The target is the mRNA interferase HigB from Acidobacteriaceae.

Target sequence: MRVIARGTLNDFVKSRVPKAQQKIVKDHLDAWYAEAEKAAWKTSAELKAQYSSASIISAERVVFNIKGNDYRLVVAINYSFGILLIKWLGTHEEYDKIDVKEVAYDENRYANSSDKK

Starting nanobody, numbered sequentially along the chain: QVKLEESGGGSVQAGGSLRLSCAASGHISSVYVMGWFRQVPGKEREGVARIFSDDGGTWYADSVRDRFTISQDNAKNTVYLQMNSLKLEDTAIYYCTLLDLFAERGGEPVEVWGQGTQVTVSS

Structure prediction before any mutation:
């Protein structure tokens, strides 16, 4: 599937992850990205079969666990167009404080670069 | 609101060619995808071809790969589907589609469908 925007993952690691943890978190995010890019999920059931720990929030919203329970990745999915839109990424504690159904993409949340899209 | 105007459908003999056109009107963000779906009566809609605004990349269904070509004009307000070597199984209603990923800043994507145009391939 086409994942938009990968730059958000890199910006999160640089801005929000302690330096000692940055490589391992980036490796987990890169593994997720590579699998998502290769995937051809047509339904949430197909996605859930591959990511059994993922939370299906709605027909178009899914939450992935990254590095066990340490991080939550919120994506919007259009299965018909084969698109994954990264909406939010953060720690488990931060996730407990957001409205997962309504959280919007913010290109400036983790970085201030115009080339991140 | 974005509207899609489709044209170029019709009847052709197997092995022939058709060119579909889709013109978009209204405001579209800089990050969107346009393309076609098709539907054979009694079956589910299937994606045919897509073109991505950000890098001009394309996607094709396996059933049409190397026979169909999607392209976009310089103004990026019109997309074309060149359909060559048409087969009986290409008979369907073809719908132009647009997904505007950033139609509203921070909002959800906006999905738009054309009215559909009939393509009929006969032996």
């Amino acid at each position: 599937m086409r994942v938009i925007a990968r730059g958000t993952l890199n910006d999160f690691v640089k801005s929000r992850v302690p330096k000692a943890q940055q490589k391992i978190v980036k490796d987990h995010l890169d593994a997720w990205y590579a699998e998502a890019e290769k995937a051809a999920w047509k339904t949430s059931a197909e996605l859930k079969a591959q990511y059994s720990s993922a939370s299906i929030i709605s027909a178009e919203r899914v939450v992935f666990n990254i590095k066990g329970n340490d991080y939550r990745l919120v994506v919007a999915i259009n299965y018909s167009f084969g698109i994954l839109l990264i909406k939010w990424l953060g720690t488990h504690e931060e996730y407990d404080k957001i409205d997962v159904k309504e959280v919007a993409y913010d290109e400036n949340r983790y970085a201030n670069s115009s080339d991140k899209k | 609101q974005v509207k899609l105007e489709e044209s170029g459908g019709g009847s052709v003999q197997a092995g022939g060619s058709l060119r579909l056109s889709c013109a978009a009107s209204g405001h579209i963000s800089s990050v969107y995808v346009m393309g076609w779906f098709r539907q054979v009566p009694g079956k589910e809609r299937e994606g045919v071809a897509r073109i991505f605004s950000d890098d001009g990349g394309t996607w094709y269904a396996d059933s049409v790969r190397d026979r169909f070509t999607i392209s976009q004009d310089n103004a990026k307000n019109t997309v074309y589907l060149q359909m060559n070597s048409l087969k009986l199984e290409d008979t369907a209603i073809y719908y132009c589609t647009l997904l505007d990923l950033f139609a509203e800043r921070g909002g959800e994507p906006v999905e738009v469908w054309g009215q559909g145009t009939q393509v009929t391939v006969s032996s």

All structures and all gains or losses in binding described here are computed predictions, unconfirmed by experiment.

The first design makes Val33Glu in the binder's CDR1 and Asp55Gly in CDR2, a pair expected to hurt binding severely. Val33 packs against target Phe81, and Asp55 forms a salt bridge with target Arg2, but the variant cannot be placed on the target with confidence. Either putting a charge beside an aromatic ring or removing an ion pair could be responsible. The starting sequence remains the working design.

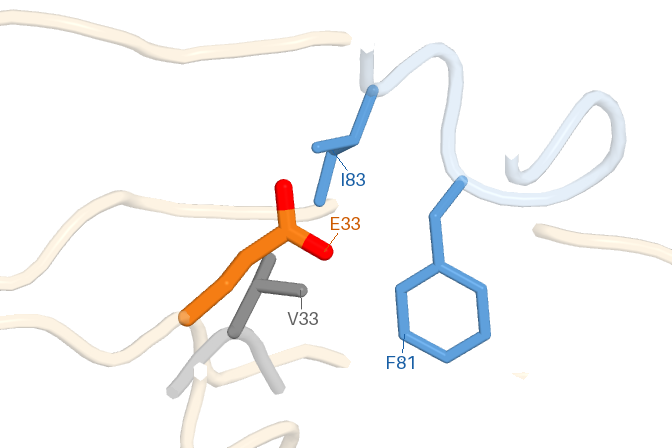
Val33Glu near target Phe81 and Ile83, with the old side chain gray, the new one orange and target residues blue. Each close-up shows one of several predicted models, with close polar atoms joined by dashes; the text counts only contacts that most of the models share.

Phe52Tyr in CDR2 with Glu108Arg in CDR3 is expected to hurt. Tyr52 keeps the packing against target Arg2 and Ile83. Arg108 trades salt bridges to target Arg61 and Lys87 for one to Glu60, and binder Glu104 picks up Lys87. Binder Phe102 also leaves target Leu85, and Gly107 loses its backbone hydrogen bond to Lys87, so the new ion pairs may not repay the disturbance to the loop.

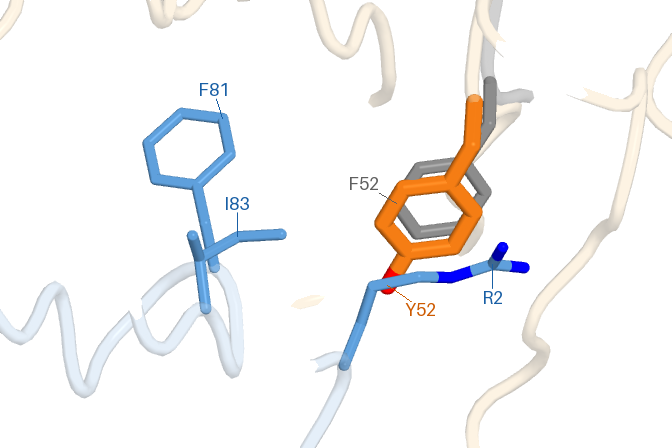
Phe52Tyr beside target Arg2, Phe81 and Ile83.

Phe52Leu and Asp54Ser, both in CDR2, are expected to make little difference. Leu52 packs on target Ile4 instead of Arg2 and Ile83, while Ser54 gives up a salt bridge to Arg2. That bridge may be dispensable because binder Asp55 pairs with the same arginine. The working design is unchanged.

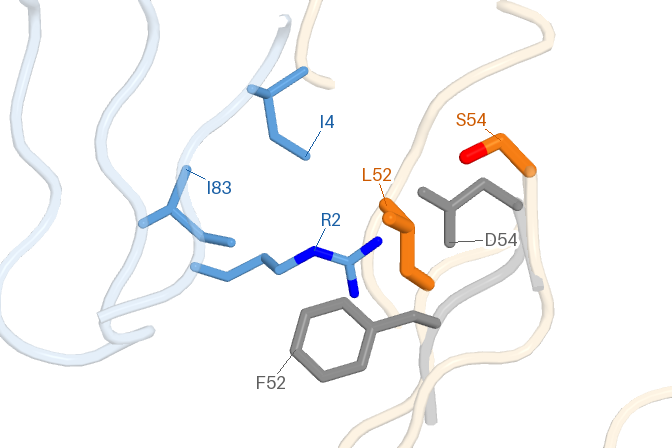
Phe52Leu and Asp54Ser with target Arg2, Ile4 and Ile83.

Combining Val33Ile with Asp54Tyr is expected to hurt. Ile33 reaches target Ile83 as well as Phe81, and Tyr54 replaces the Arg2 salt bridge with packing on Ile4. Binder Leu101, however, loses Ile83, suggesting that the larger side chains displace existing packing.

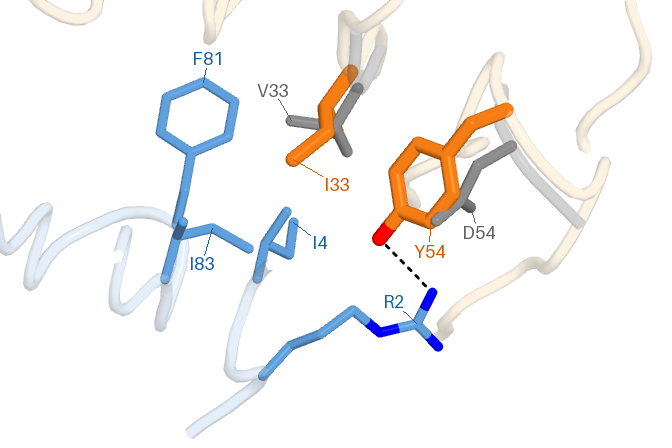
Val33Ile and Asp54Tyr with target Arg2, Ile4, Phe81 and Ile83.

The CDR3 substitutions Thr97Val and Phe102Leu are also expected to hurt. Valine, similar in shape to threonine, still packs on target Phe81. Leu102 keeps target Tyr105 but loses Leu85, perhaps because it cannot span both as the ring does. Binder Glu104 gains a salt bridge to target Lys87, while Glu108 approaches the like-charged target Glu60.

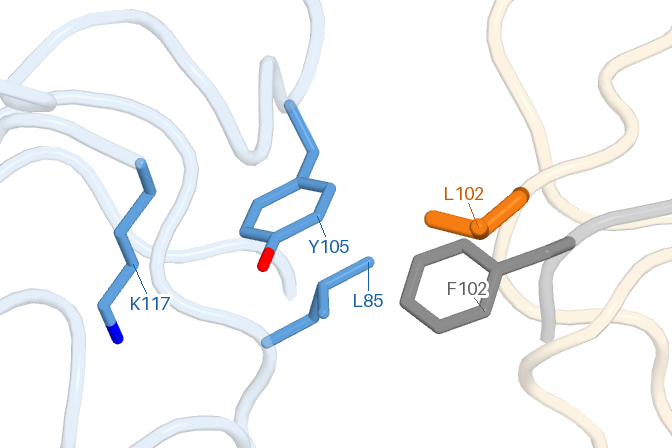
Phe102Leu with target Leu85, Tyr105 and Lys117.

Leu99Phe and Gly106Val, again in CDR3, are expected to hurt greatly. Leu99 lies against target Asn78 and Phe81, whereas Gly106 only grazes target Ala104 and Tyr105. No reliable complex emerges for the variant. The ring may not fit, or valine may forbid a backbone conformation open to glycine.

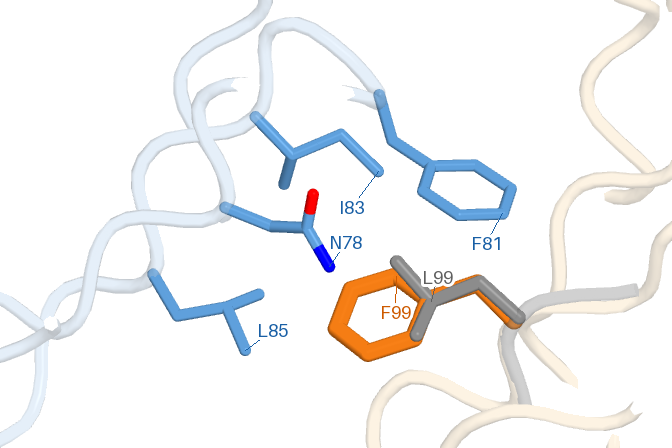
Leu99Phe among target Asn78, Phe81, Ile83 and Leu85.

Asp54Ser paired with Pro109Met in CDR3 is expected to help. Ser54 again gives up the Arg2 salt bridge. Where proline meets only target Leu85, the long, flexible methionine also covers Ala76, Ile77 and Asn78. Binder Leu99 gains target Ile83 and the Gly106 backbone bonds to Arg61, although Phe102 loses Tyr105 and Glu108 nears Glu60. Broader packing on the target's strands is a plausible explanation, though neither substitution is tested alone. This becomes the working design.

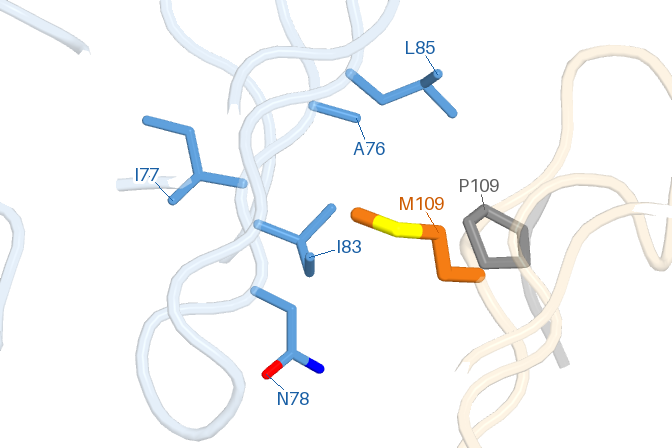
Pro109Met with target Ala76, Ile77, Asn78, Ile83 and Leu85.

From there, Ser54Tyr with Met109Ser is expected to hurt. Tyr54 hydrogen-bonds to target Arg2 and packs on Ile4, but Ser109 abandons the strand surface and merely brushes Glu60. Binder Leu99 and Leu101 lose target Ile83 and Ile4, respectively, while Val33 gains Ile83. The tyrosine's contacts apparently fail to offset the lost nonpolar packing.

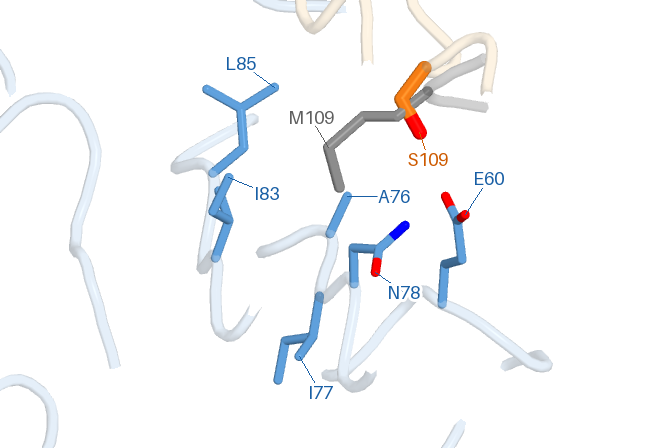
Met109Ser with target Glu60, Ala76, Ile77, Asn78, Ile83 and Leu85.

Two CDR3 changes, Thr97Pro and Leu101Trp, are expected to hurt. Pro97 still meets target Phe81, though proline restricts the backbone. Trp101 keeps target Ile4 but exchanges Ile83 for Leu85. Binder Phe102 loses Leu85, and Gly106 its bond to target Arg61, so the indole may crowd its neighbors.

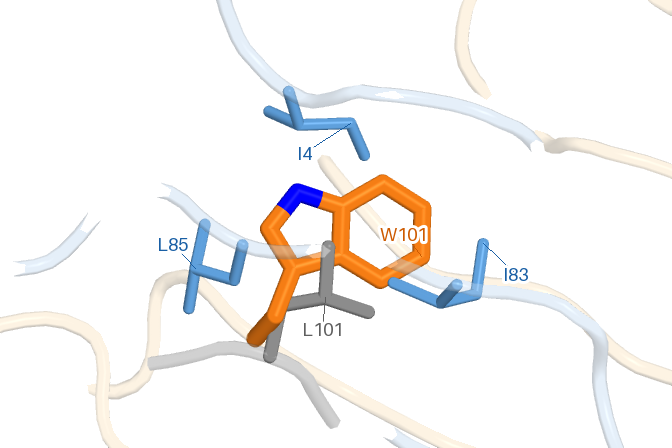
Leu101Trp with target Ile4, Ile83 and Leu85.

Leu101Ile with Glu108Lys is expected to help. Ile101 adds target Leu85 to Ile4 and Ile83, and Lys108 packs against target Glu60, removing a pairing of like charges. Binder Glu104 now forms salt bridges with target Arg61 and Lys87, and Phe102 regains Tyr105. Met109 gives up target Asn78 and Leu85, and Gly106 its hydrogen bond. Better charge matching may contribute, but the earlier Arg108 design shows that a positive charge here is no guarantee. Both substitutions enter the working design.

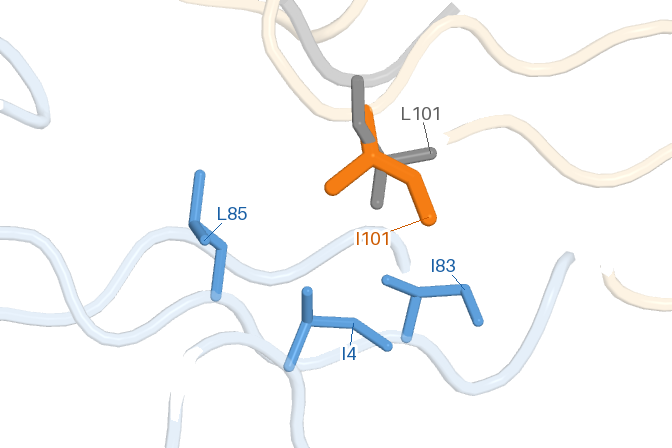
Leu101Ile with target Ile4, Ile83 and Leu85.

Arg50Ile and Phe52Ile in CDR2 are expected to hurt badly. Arg50 packs on target Phe81 and hydrogen-bonds to the backbone of that loop, whereas the shorter isoleucine has no side-chain donor and hardly reaches it. Ile52 keeps target Arg2 and swaps Ile83 for Ile4. Since leucine at 52 appeared tolerable, losing the arginine is the likelier cause.

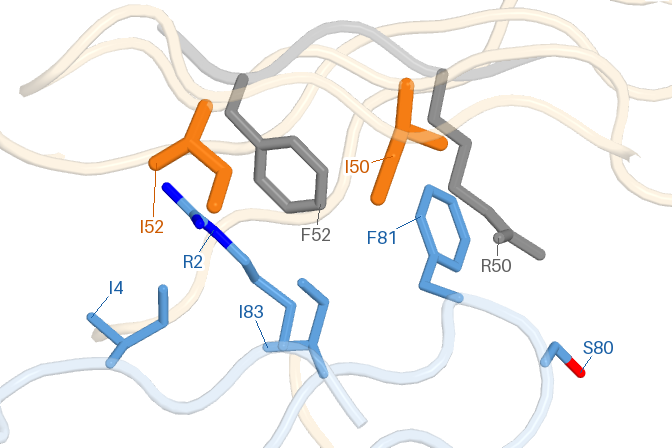
Arg50Ile and Phe52Ile with target Arg2, Ile4, Ser80, Phe81 and Ile83.

Within CDR3, Thr97Tyr plus Glu104Ala is expected to hurt substantially. Ala104 replaces salt bridges to target Arg61 and Lys87 with just a backbone hydrogen bond to Lys87. Tyr97 still packs on target Phe81, but the binder shifts: Val33 loses Phe81, and Arg50 and framework Phe37 lose Ser80. New contacts from binder Arg105 to target Tyr105 and from Trp113 to Phe81 seem poor compensation.

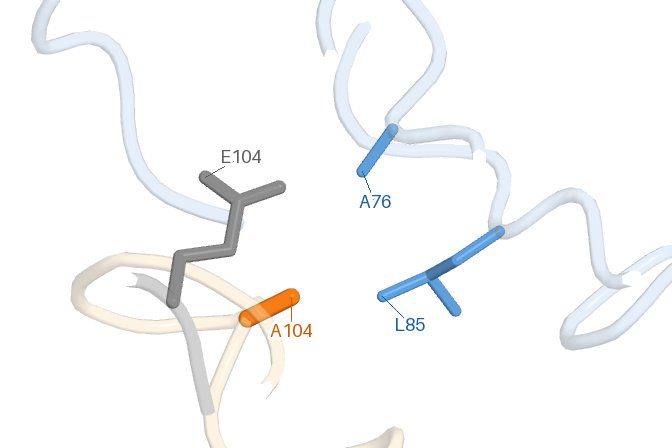
Glu104Ala near target Ala76 and Leu85, with the previous binder overlaid on the new pose.

Val31Trp in CDR1 together with Glu104Tyr is expected to hurt. Trp31 packs on target Ile4, which valine scarcely reaches. Tyr104 forfeits both salt bridges and only skims target Ala76, Leu85 and Lys87, while binder Phe102 loses target Tyr105. As with alanine, an uncharged residue at 104 seems a poor match for the two basic target side chains.

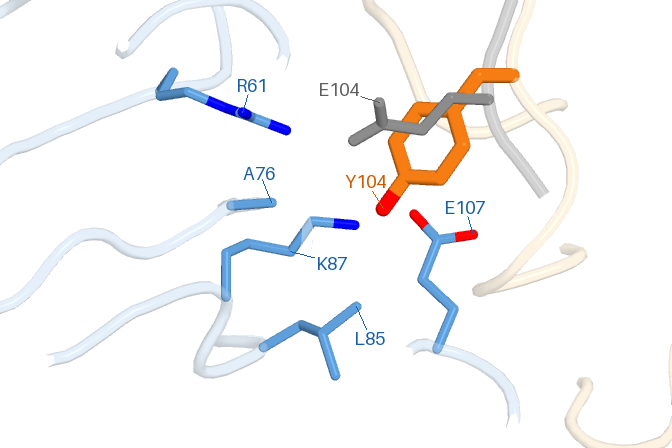
Glu104Tyr with target Arg61, Ala76, Leu85, Lys87 and Glu107.

Phe52Gly with Ile101Ser is expected to hurt severely. Gly52 loses target Ile83 and nearly all contact with Arg2, and Ser101 retains only Leu85. Binder Val33, Phe37 and Arg50 also lose contacts with the target's Ser80–Phe81 loop, although Gly57 gains a backbone bond to Arg2 and Met109 regains Leu85. Removing two hydrophobic side chains probably leaves the nonpolar patch poorly covered.

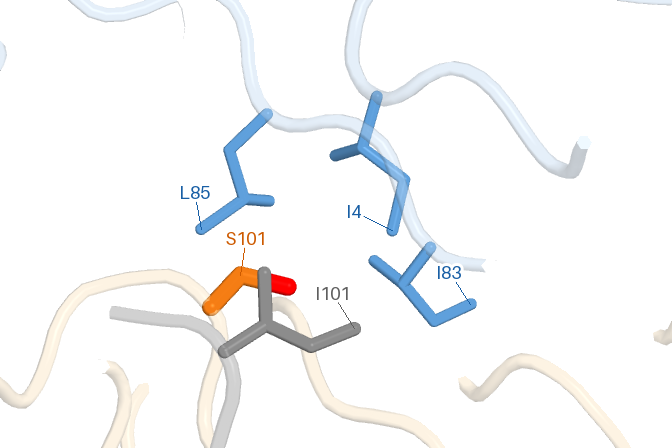
Ile101Ser with target Ile4, Ile83 and Leu85.

Lys108Glu and Met109Ser together are expected to hurt. Glu108 puts a negative charge back beside target Glu60. In the working design, Met109 packs on target Ala76, Ile77 and Ile83 and makes a backbone hydrogen bond to Glu60, whereas serine just grazes Leu85. Binder Ile101 also loses Ile83. Repulsion and lost packing may both contribute, even though binder Glu111 moves away from Glu60.

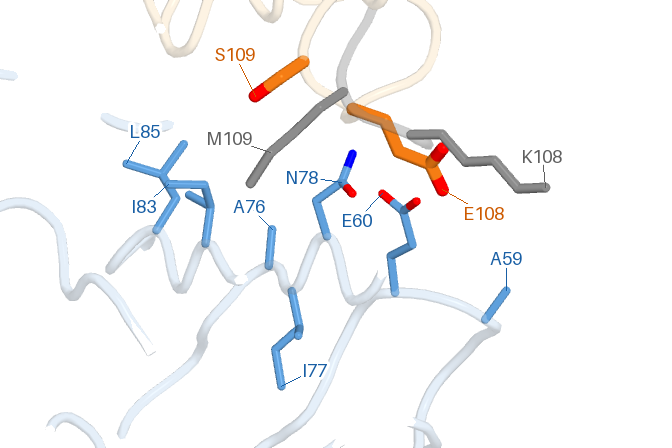
Lys108Glu and Met109Ser with target Ala59, Glu60, Ala76, Ile77, Asn78, Ile83 and Leu85.

Phe52Leu with Ile101Val is expected to help. Leu52 keeps target Arg2 and exchanges Ile83 for Ile4, while Val101 retains Ile4, Ile83 and Leu85. The smaller side chains may fit together more comfortably, but the contacts do not clearly explain the gain. Both are carried forward.

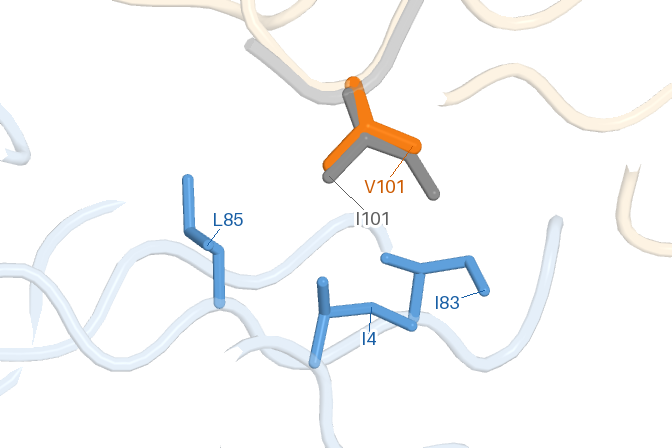
Ile101Val with target Ile4, Ile83 and Leu85.

This design is the best overall and is predicted to bind far better than the starting nanobody, with a confidently modelled interface. Relative to the start, it carries Phe52Leu, Asp54Ser, Leu101Val, Glu108Lys and Pro109Met.

Final sequence: QVKLEESGGGSVQAGGSLRLSCAASGHISSVYVMGWFRQVPGKEREGVARILSSDGGTWYADSVRDRFTISQDNAKNTVYLQMNSLKLEDTAIYYCTLLDVFAERGGKMVEVWGQGTQVTVSS

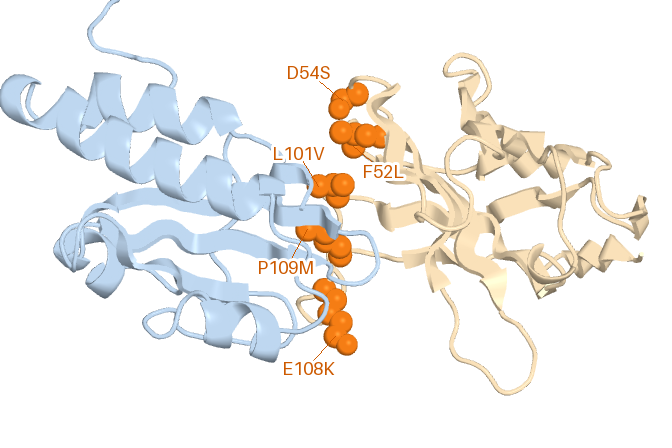
The final complex, with the target pale blue, the binder pale orange and side chains that differ from the start shown as orange spheres.

The predictions favor a binder that encloses target Phe81 with Val33, Phe37, Thr97, Leu99 and Glu111, while Arg50 hydrogen-bonds to its backbone. On the neighboring strands, target Ile4, Ala76, Ile83 and Leu85 suit aliphatic partners: leucine at binder position 52, valine at 101 and the longer methionine at 109. Binder Phe102 spans target Leu85 and Tyr105. Around this nonpolar center, the favored charges are Asp55 opposite target Arg2, Glu104 opposite Arg61 and Lys87, and Lys108 beside Glu60, while a small serine suffices at 54.

Because the substitutions come in pairs, individual preferences remain inferences. The predictions nonetheless argue against adding a charge at binder position 33, putting bulky rings at 54, 97, 99 or 101, cutting 52, 101 or 109 down to glycine or serine, and removing Arg50 or Glu104.